User: The target is a RES domain-containing protein from Flavobacteriaceae: MNIYRIAKTKYINDLSGEGARLYGGRWNKKGTAVIYFSEHLSLCVLEMLTRLDYEDLSEGFMFLEAEIPSSLLSHLPNPEKVSLFWRNNPPISNTQEYSSNFLLEKNSLGFSIPSAVLPNERNIILNPFHKDFSSFKILQTGTLELDARIYN

The starting design is a 75-residue minibinder: MTESERDAYLYGKYEVLYNAAGGMLLVLNELLIAAQGAGDERETRELQRAAAAVTAFHYFNQKQMKRLAYRERKR

Predicted starting complex, target first:
Amino acid sequence: MNIYRIAKTKYINDLSGEGARLYGGRWNKKGTAVIYFSEHLSLCVLEMLTRLDYEDLSEGFMFLEAEIPSSLLSHLPNPEKVSLFWRNNPPISNTQEYSSNFLLEKNSLGFSIPSAVLPNERNIILNPFHKDFSSFKILQTGTLELDARIYN
Amino acid sequence: MTESERDAYLYGKYEVLYNAAGGMLLVLNELLIAAQGAGDERETRELQRAAAAVTAFHYFNQKQMKRLAYRERKR
Repeated sequence: MNIYRIAKTKYINDLSGEGARLYGGRWNKKGTAVIYFSEHLSLCVLEMLTRLDYEDLSEGFMFLEAEIPSSLLSHLPNPEKVSLFWRNNPPISNTQEYSSNFLLEKNSLGFSIPSAVLPNERNIILNPFHKDFSSFKILQTGTLELDARIYN
Repeated sequence: MTESERDAYLYGKYEVLYNAAGGMLLVLNELLIAAQGAGDERETRELQRAAAAVTAFHYFNQKQMKRLAYRERKR
């Protein structure tokens, strides 16, 4: 399956999961290295827009398209079973604790979960240190070119 | 007190409130599950109202922390 990521130019090739490890995310606690992807490049754009302020636009963004075998992903069930507030911003620790423990217990490459931004579509969270991460294939990277009206 | 020292002090205060609001939401989640399971509609509504207020406060505290961190980064 194809998966997508957006990052600033200086970080697009950084597959270490260091950013998520340092700051945590909805589906990882601080100290757990993961990389967040989306099923669609357009979903990546929506996710990015929820986190932008005006200052973040001073640097260029790139996209990364990659391929992974979907059979290597676990499927997290209904996120509401983890927390009634799983879509909250900021995230609360229930979803962070659950997924961090899930990755450790399942010893899996990663998992797919509905997006808190657009729950009809899925995000993919990968463990870059898993033995099966060797199956991750970068298909392309490129400059992210969005219509200027998106930033208004 | 320097501007940088004042910002660090305020950041610490908002961080305490941010963490406290997060903890309140953890408890509210458990209470809401219980109230819904018991069919207590009044308690459910009151807890939902509380959760909405704490969610807004949680976000406000994060915004203050980000603002103060941004000011320090630009120094």

Where does it sit on the target?

Advisor: Its two helices lie mainly against a target loop running from Ser83 to Ile92 and the helical residues beside it. Binder Tyr70 and Lys74 also reach target Glu55. All structures and binding outcomes here are computed predictions, with no experimental measurement behind them.

User: With the starting design as the baseline, what does Leu25→Trp/Gln62→Met do?

Advisor: Binder Leu25, on the first helix, rests against target Phe85 and Ile92, while Gln62, on the second, meets target Pro90. The pair is predicted to be severely damaging, and the variant cannot be placed reliably. Tryptophan may be too bulky here, though either edit could be responsible.

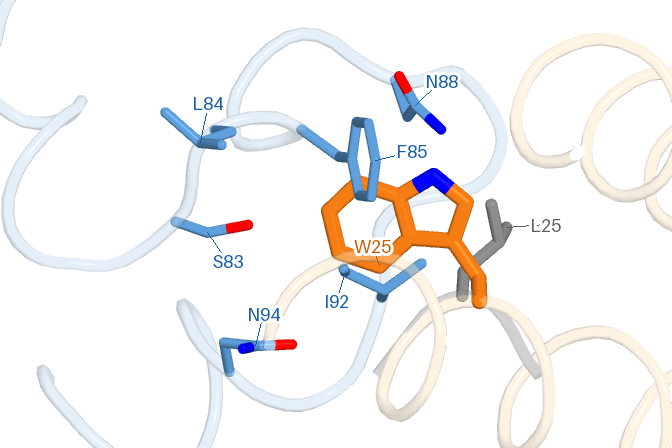
Leu25→Trp is overlaid on the earlier pose near target Phe85 and Ile92, with the old side chain gray, the new one orange and target residues blue. Dashes in these pictures mark polar contacts in a single prediction; the text goes by what most predictions agree on, which may be fewer bonds.

User: What about Tyr59→Arg?

Advisor: Tyr59, on the binder's second helix, lies against target Pro90. The variant is predicted to bind more tightly and becomes the baseline. Arginine touches the same proline, so the contacts do not explain the gain.

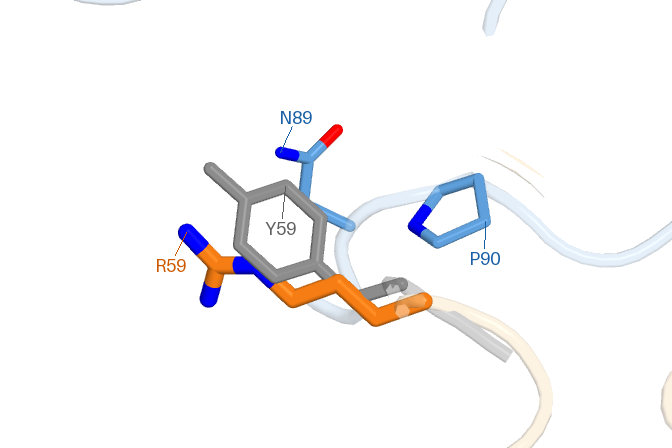
Tyr59→Arg is shown beside target Asn89 and Pro90.

User: And Thr55→Lys, one turn away?

Advisor: Binder Thr55 hydrogen-bonds to target Asn88. Lysine is predicted to diminish binding sharply, leaving no dependable model of the complex. Its long, charged side chain probably cannot reproduce the close bond made by a short hydroxyl-bearing one.

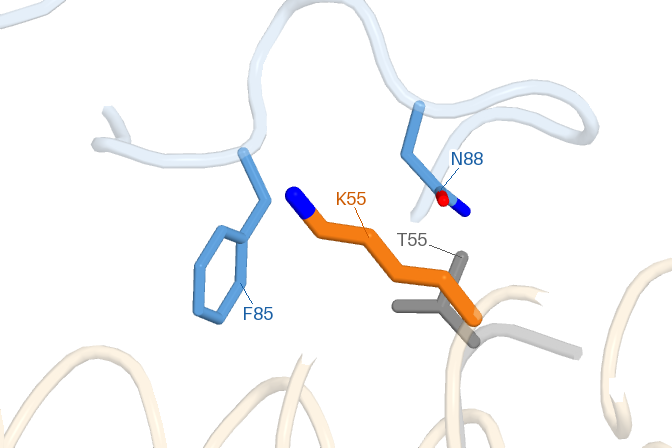
Thr55→Lys appears with target Phe85 and Asn88.

User: How does Leu26→Phe/Ile33→Arg fare?

Advisor: Both sit on the binder's first helix, Leu26 against target Asn94 and Ile33 against target Leu84. This variant is predicted to bind far more weakly. Its placement is uncertain, and the effect of the added ring cannot be separated from that of the added charge.

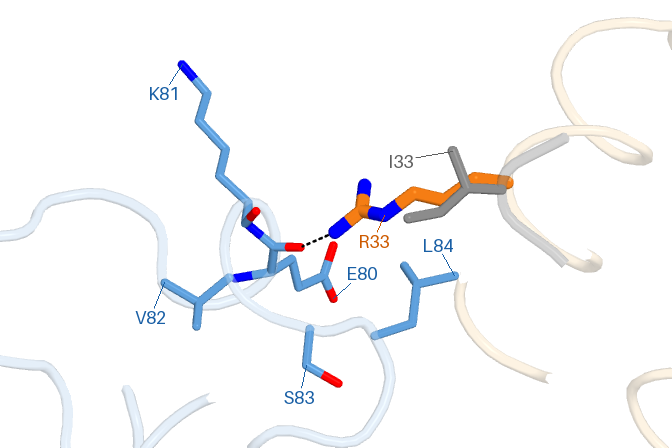
Ile33→Arg is shown with the target stretch from Glu80 to Leu84.

User: What happens with Asn29→Ile?

Advisor: Asn29, on the first helix, hydrogen-bonds to the backbone of target Leu84 and nestles against Leu84 and Phe85. The edit is predicted to be highly damaging, and no convincing arrangement emerges. Isoleucine's side chain cannot hydrogen-bond, so it may cover a polar backbone group without offering it a partner.

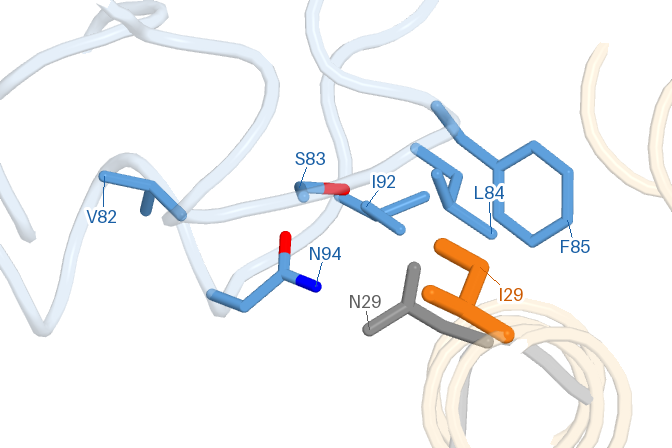
Asn29→Ile is superimposed on the earlier pose near target Ser83, Leu84 and Phe85.

User: And Asn29→Asp/Ile33→Arg?

Advisor: Both old residues touch target Leu84, with Asn29 bonding to its backbone. Together the edits are predicted to boost binding, and both enter the baseline. Asp29 keeps the backbone bond and adds hydrogen bonds to target Ser83 and Asn94. Arg33 lies along target Leu84 and bonds to the backbone of Glu80. Binder Leu26 and Leu32 also gain contact with target Ile92 and Leu84, respectively.

A carboxylate suits hydroxyl and amide donors, while arginine can reach a backbone carbonyl, so the richer polar network is a plausible cause. This variant alone cannot divide the credit.

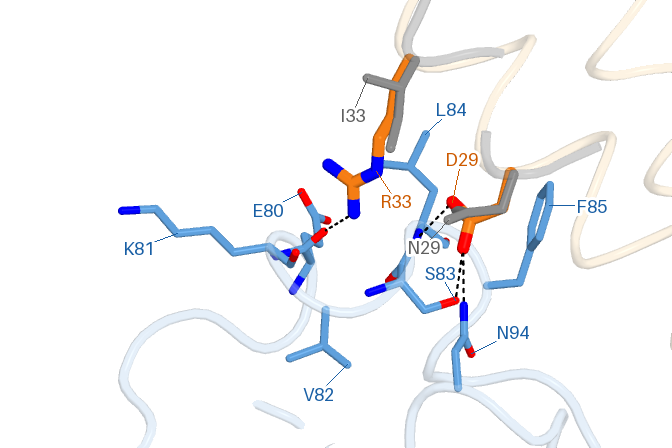
Asn29→Asp/Ile33→Arg is drawn with target Glu80, Ser83, Leu84 and Asn94.

User: What does Lys63→Gln do?

Advisor: Lys63, on the second helix, only grazes target Tyr54. The edit is predicted to be tolerated, with essentially no change, and the baseline keeps lysine. Glutamine makes the same glancing contact, suggesting that this position contributes little.

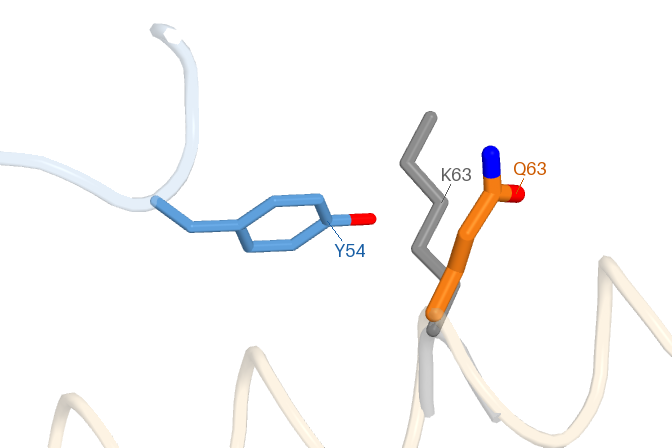
Lys63→Gln is shown near target Tyr54.

User: How about Leu32→Phe?

Advisor: Leu32, on the first helix, touches target Leu84 and Phe85. Phenylalanine is predicted to diminish binding. It keeps only the Leu84 contact, and binder Leu28 also loses Phe85. Asp29 gains contact with target Leu84 and a bond to the Phe85 backbone but gives up its Ser83 bond, while Arg33 loses its bond to Glu80. The larger ring seems to shift the fit of its neighbours.

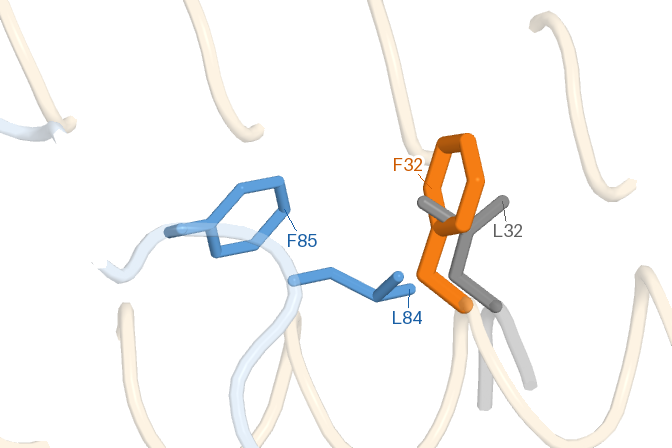
Leu32→Phe appears beside target Leu84 and Phe85.

User: What comes of Arg33→Tyr/His58→Tyr?

Advisor: Binder Arg33 engages target Leu84 and the Glu80 backbone, and His58, on the second helix, leans on target Pro90. The variant is predicted to bind much more weakly and has no trustworthy pose. Losing arginine's reach or crowding the proline could each contribute.

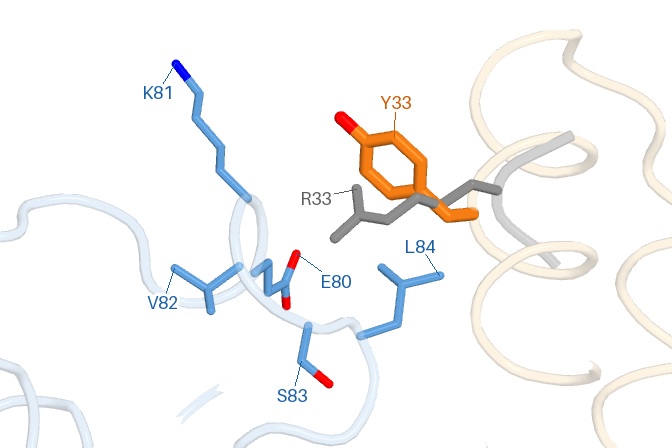
Arg33→Tyr is laid over the earlier pose beside target Glu80 through Leu84.

User: What if Asp29→Asn restores the original residue?

Advisor: Asp29 bonds to target Ser83, Asn94 and the Leu84 backbone. The reversal is predicted to be damaging. Asparagine retains the backbone bond and the Phe85 contact but loses the bonds to Ser83 and Asn94, and binder Leu26 parts from target Ile92. Since Arg33 stays, this isolates a benefit of aspartate, probably its strength as a hydrogen-bond acceptor.

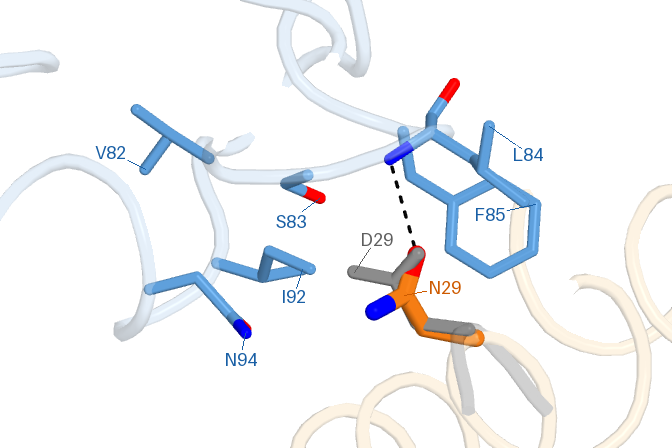
Asp29→Asn is shown among target Ser83, Leu84, Phe85 and Asn94.

User: And Gly22→Asp?

Advisor: Gly22, on the first helix, has no consistent contact with the target. The edit is predicted to be advantageous and joins the baseline. Asp22 settles against target Ser93, hydrogen-bonding to both its side chain and its backbone. Engaging this unused polar site apparently outweighs the loss of contact between binder Leu26 and target Ile92.

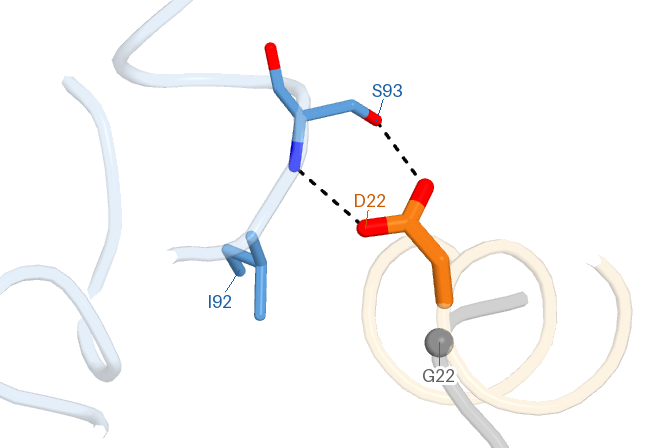
Gly22→Asp is drawn next to target Ile92 and Ser93.

User: What does Arg59→Ala do?

Advisor: In this baseline, Arg59 touches target Pro90 and bonds to the Asn89 backbone. Predicted binding is about the same with alanine, and arginine stays. Ala59 merely brushes those residues, so arginine's contacts look dispensable here, despite its earlier advantage over tyrosine. That gain may have owed more to removing the ring.

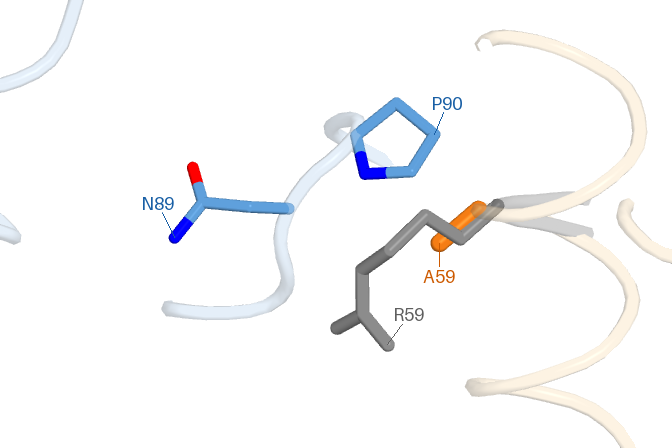
Arg59→Ala appears with target Asn89 and Pro90.

User: How does Leu25→Val/Arg33→Leu compare?

Advisor: Binder Leu25 contacts target Phe85 and Ile92, and Arg33 meets target Leu84 and the Glu80 backbone. The variant is predicted to bind more weakly. Val25 keeps its partners, but Leu33 loses the hydrogen bond and only skims Leu84. Binder Leu28 and Leu32 also lose target Phe85 and Leu84, respectively. Shorter side chains may loosen this whole face, though neither edit is isolated.

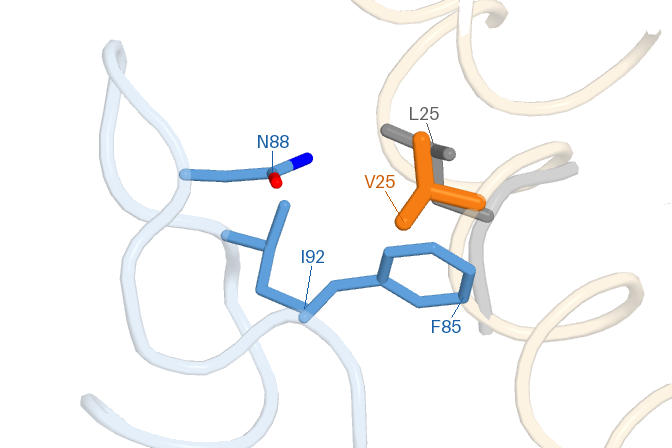
Leu25→Val is shown with target Phe85, Asn88 and Ile92.

User: What about Asp29→Pro?

Advisor: Asp29 links the binder to target Ser83, Asn94 and the Leu84 backbone. Proline is predicted to diminish binding greatly. It touches Leu84 and Phe85 but makes none of those bonds, and binder Leu32 and Arg33 no longer rest on Leu84. As with isoleucine, missing polar partners are a likely cause, and proline may also distort the helix.

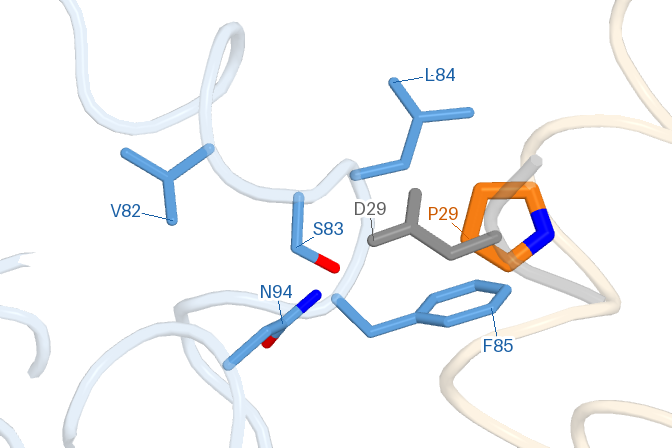
Asp29→Pro is pictured among target Ser83, Leu84, Phe85 and Asn94.

User: And Tyr18→Trp/Leu26→Phe?

Advisor: Tyr18, on the first helix, lies against target Pro90, and Leu26 against target Asn94. The combination is predicted to be damaging. Trp18 hardly reaches target Pro90 and Pro91, while Phe26 still meets Asn94. Binder Asp29 gains contact with Leu84 but loses its bonds to Ser83 and Asn94, and Leu25 loses target Ile92. Either larger ring might displace the helix. Both variants containing Phe26 fare poorly, but each carries another edit.

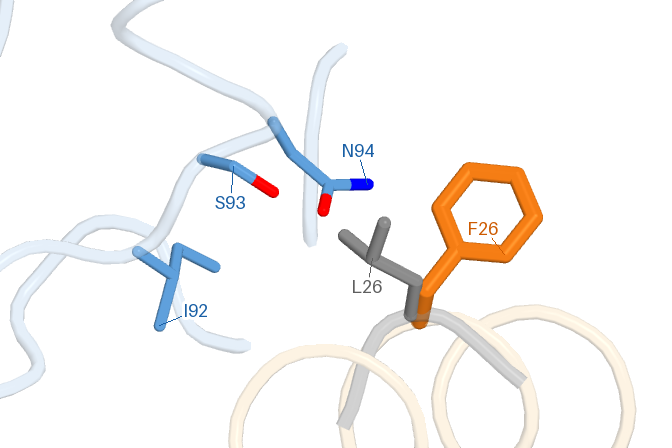
Leu26→Phe is drawn beside target Ile92, Ser93 and Asn94.

User: What happens with Tyr18→Ile?

Advisor: Tyr18's partner is target Pro90. With isoleucine, the design is predicted to bind more weakly. Ile18 finds no lasting contact, and packing is lost between binder Arg59 and Pro90 and between binder Asp22 and Ser93, although Asp29 gains some on target Leu84. Aromatic rings pair well with proline, and isoleucine probably lacks the reach and flat face.

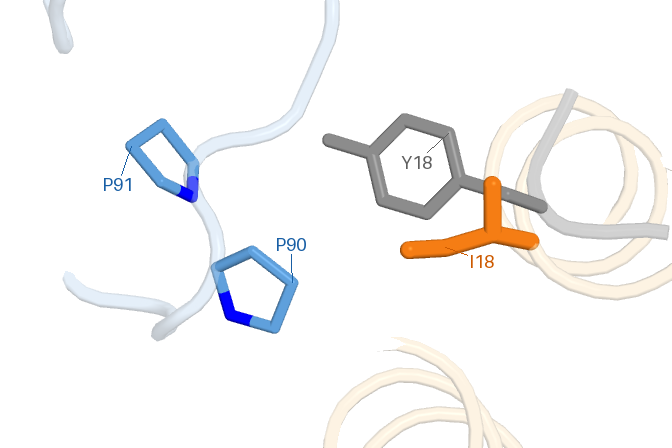
Tyr18→Ile appears near target Pro90 and Pro91.

User: How about Leu28→Val?

Advisor: Leu28, on the first helix, borders target Phe85. Valine is predicted to be tolerated without a clear gain, so the baseline stands. It still touches Phe85, suggesting that a smaller aliphatic side chain suffices.

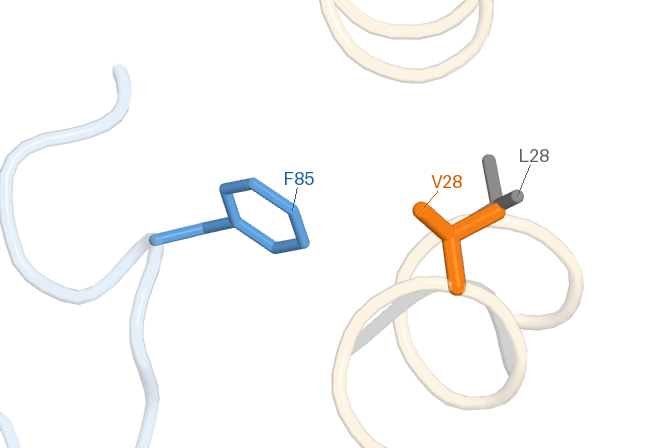
Leu28→Val is shown against target Phe85.

User: What does Leu25→Met/Ala51→Ile do?

Advisor: Binder Leu25 touches target Phe85 and Ile92, and Ala51 meets Phe85 from the second helix. The pair is predicted to diminish binding. Both new residues keep those partners and binder Leu26 regains Ile92, but Leu28 loses Phe85. The space around that ring may become crowded or reshaped, through either edit.

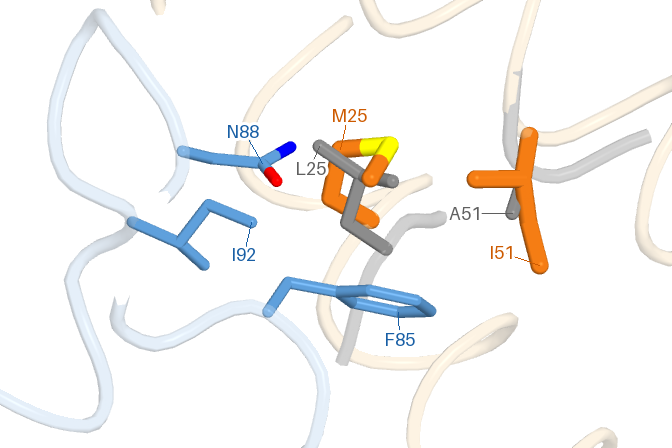
Leu25→Met/Ala51→Ile is pictured with target Phe85, Asn88 and Ile92.

User: Which design is best overall?

Advisor: The one carrying Gly22→Asp/Asn29→Asp/Ile33→Arg/Tyr59→Arg has a confidently modelled interface and is predicted to bind far more tightly than the start. Its sequence is: MTESERDAYLYGKYEVLYNAADGMLLVLDELLRAAQGAGDERETRELQRAAAAVTAFHRFNQKQMKRLAYRERKR

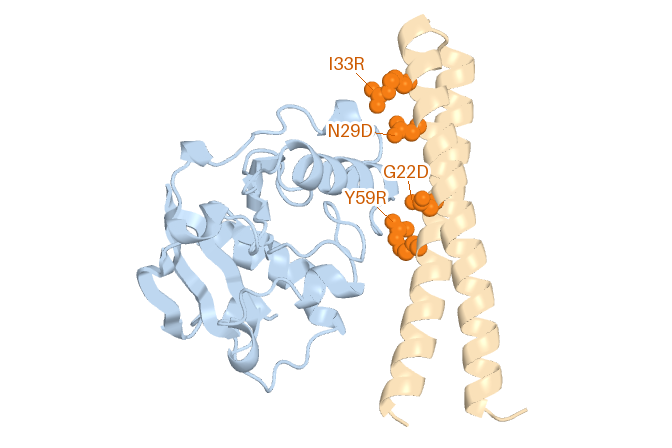
The whole final complex shows the target in pale blue and the binder in pale orange, with side chains that differ from the start as orange spheres.

User: What does this target want from a binder?

Advisor: The predictions favor a snug hydrophobic cradle for target Phe85, with polar partners beside it. Binder Leu25, Leu28, Leu32 and Ala51 form the cradle, and valine also serves at 28. Aspartate is preferred at 29, for target Ser83, Asn94 and the Leu84 backbone, and at 22, for target Ser93. Binder Thr55 supplies a short polar partner for target Asn88, and Tyr18 an aromatic face for target Pro90. Binder Arg33 reaches the target's Glu80 backbone, while His58 and Gln62 flank its Pro90, though their individual contributions are not isolated. Position 59 accepts arginine or alanine, and 63 lysine or glutamine.

The predictions argue against nonpolar residues at 29, lysine at 55, phenylalanine at 32 and isoleucine at 18. Replacing Leu25 or adding bulk at 26, 51 or 58 also looks unfavorable, but that evidence comes only from paired edits.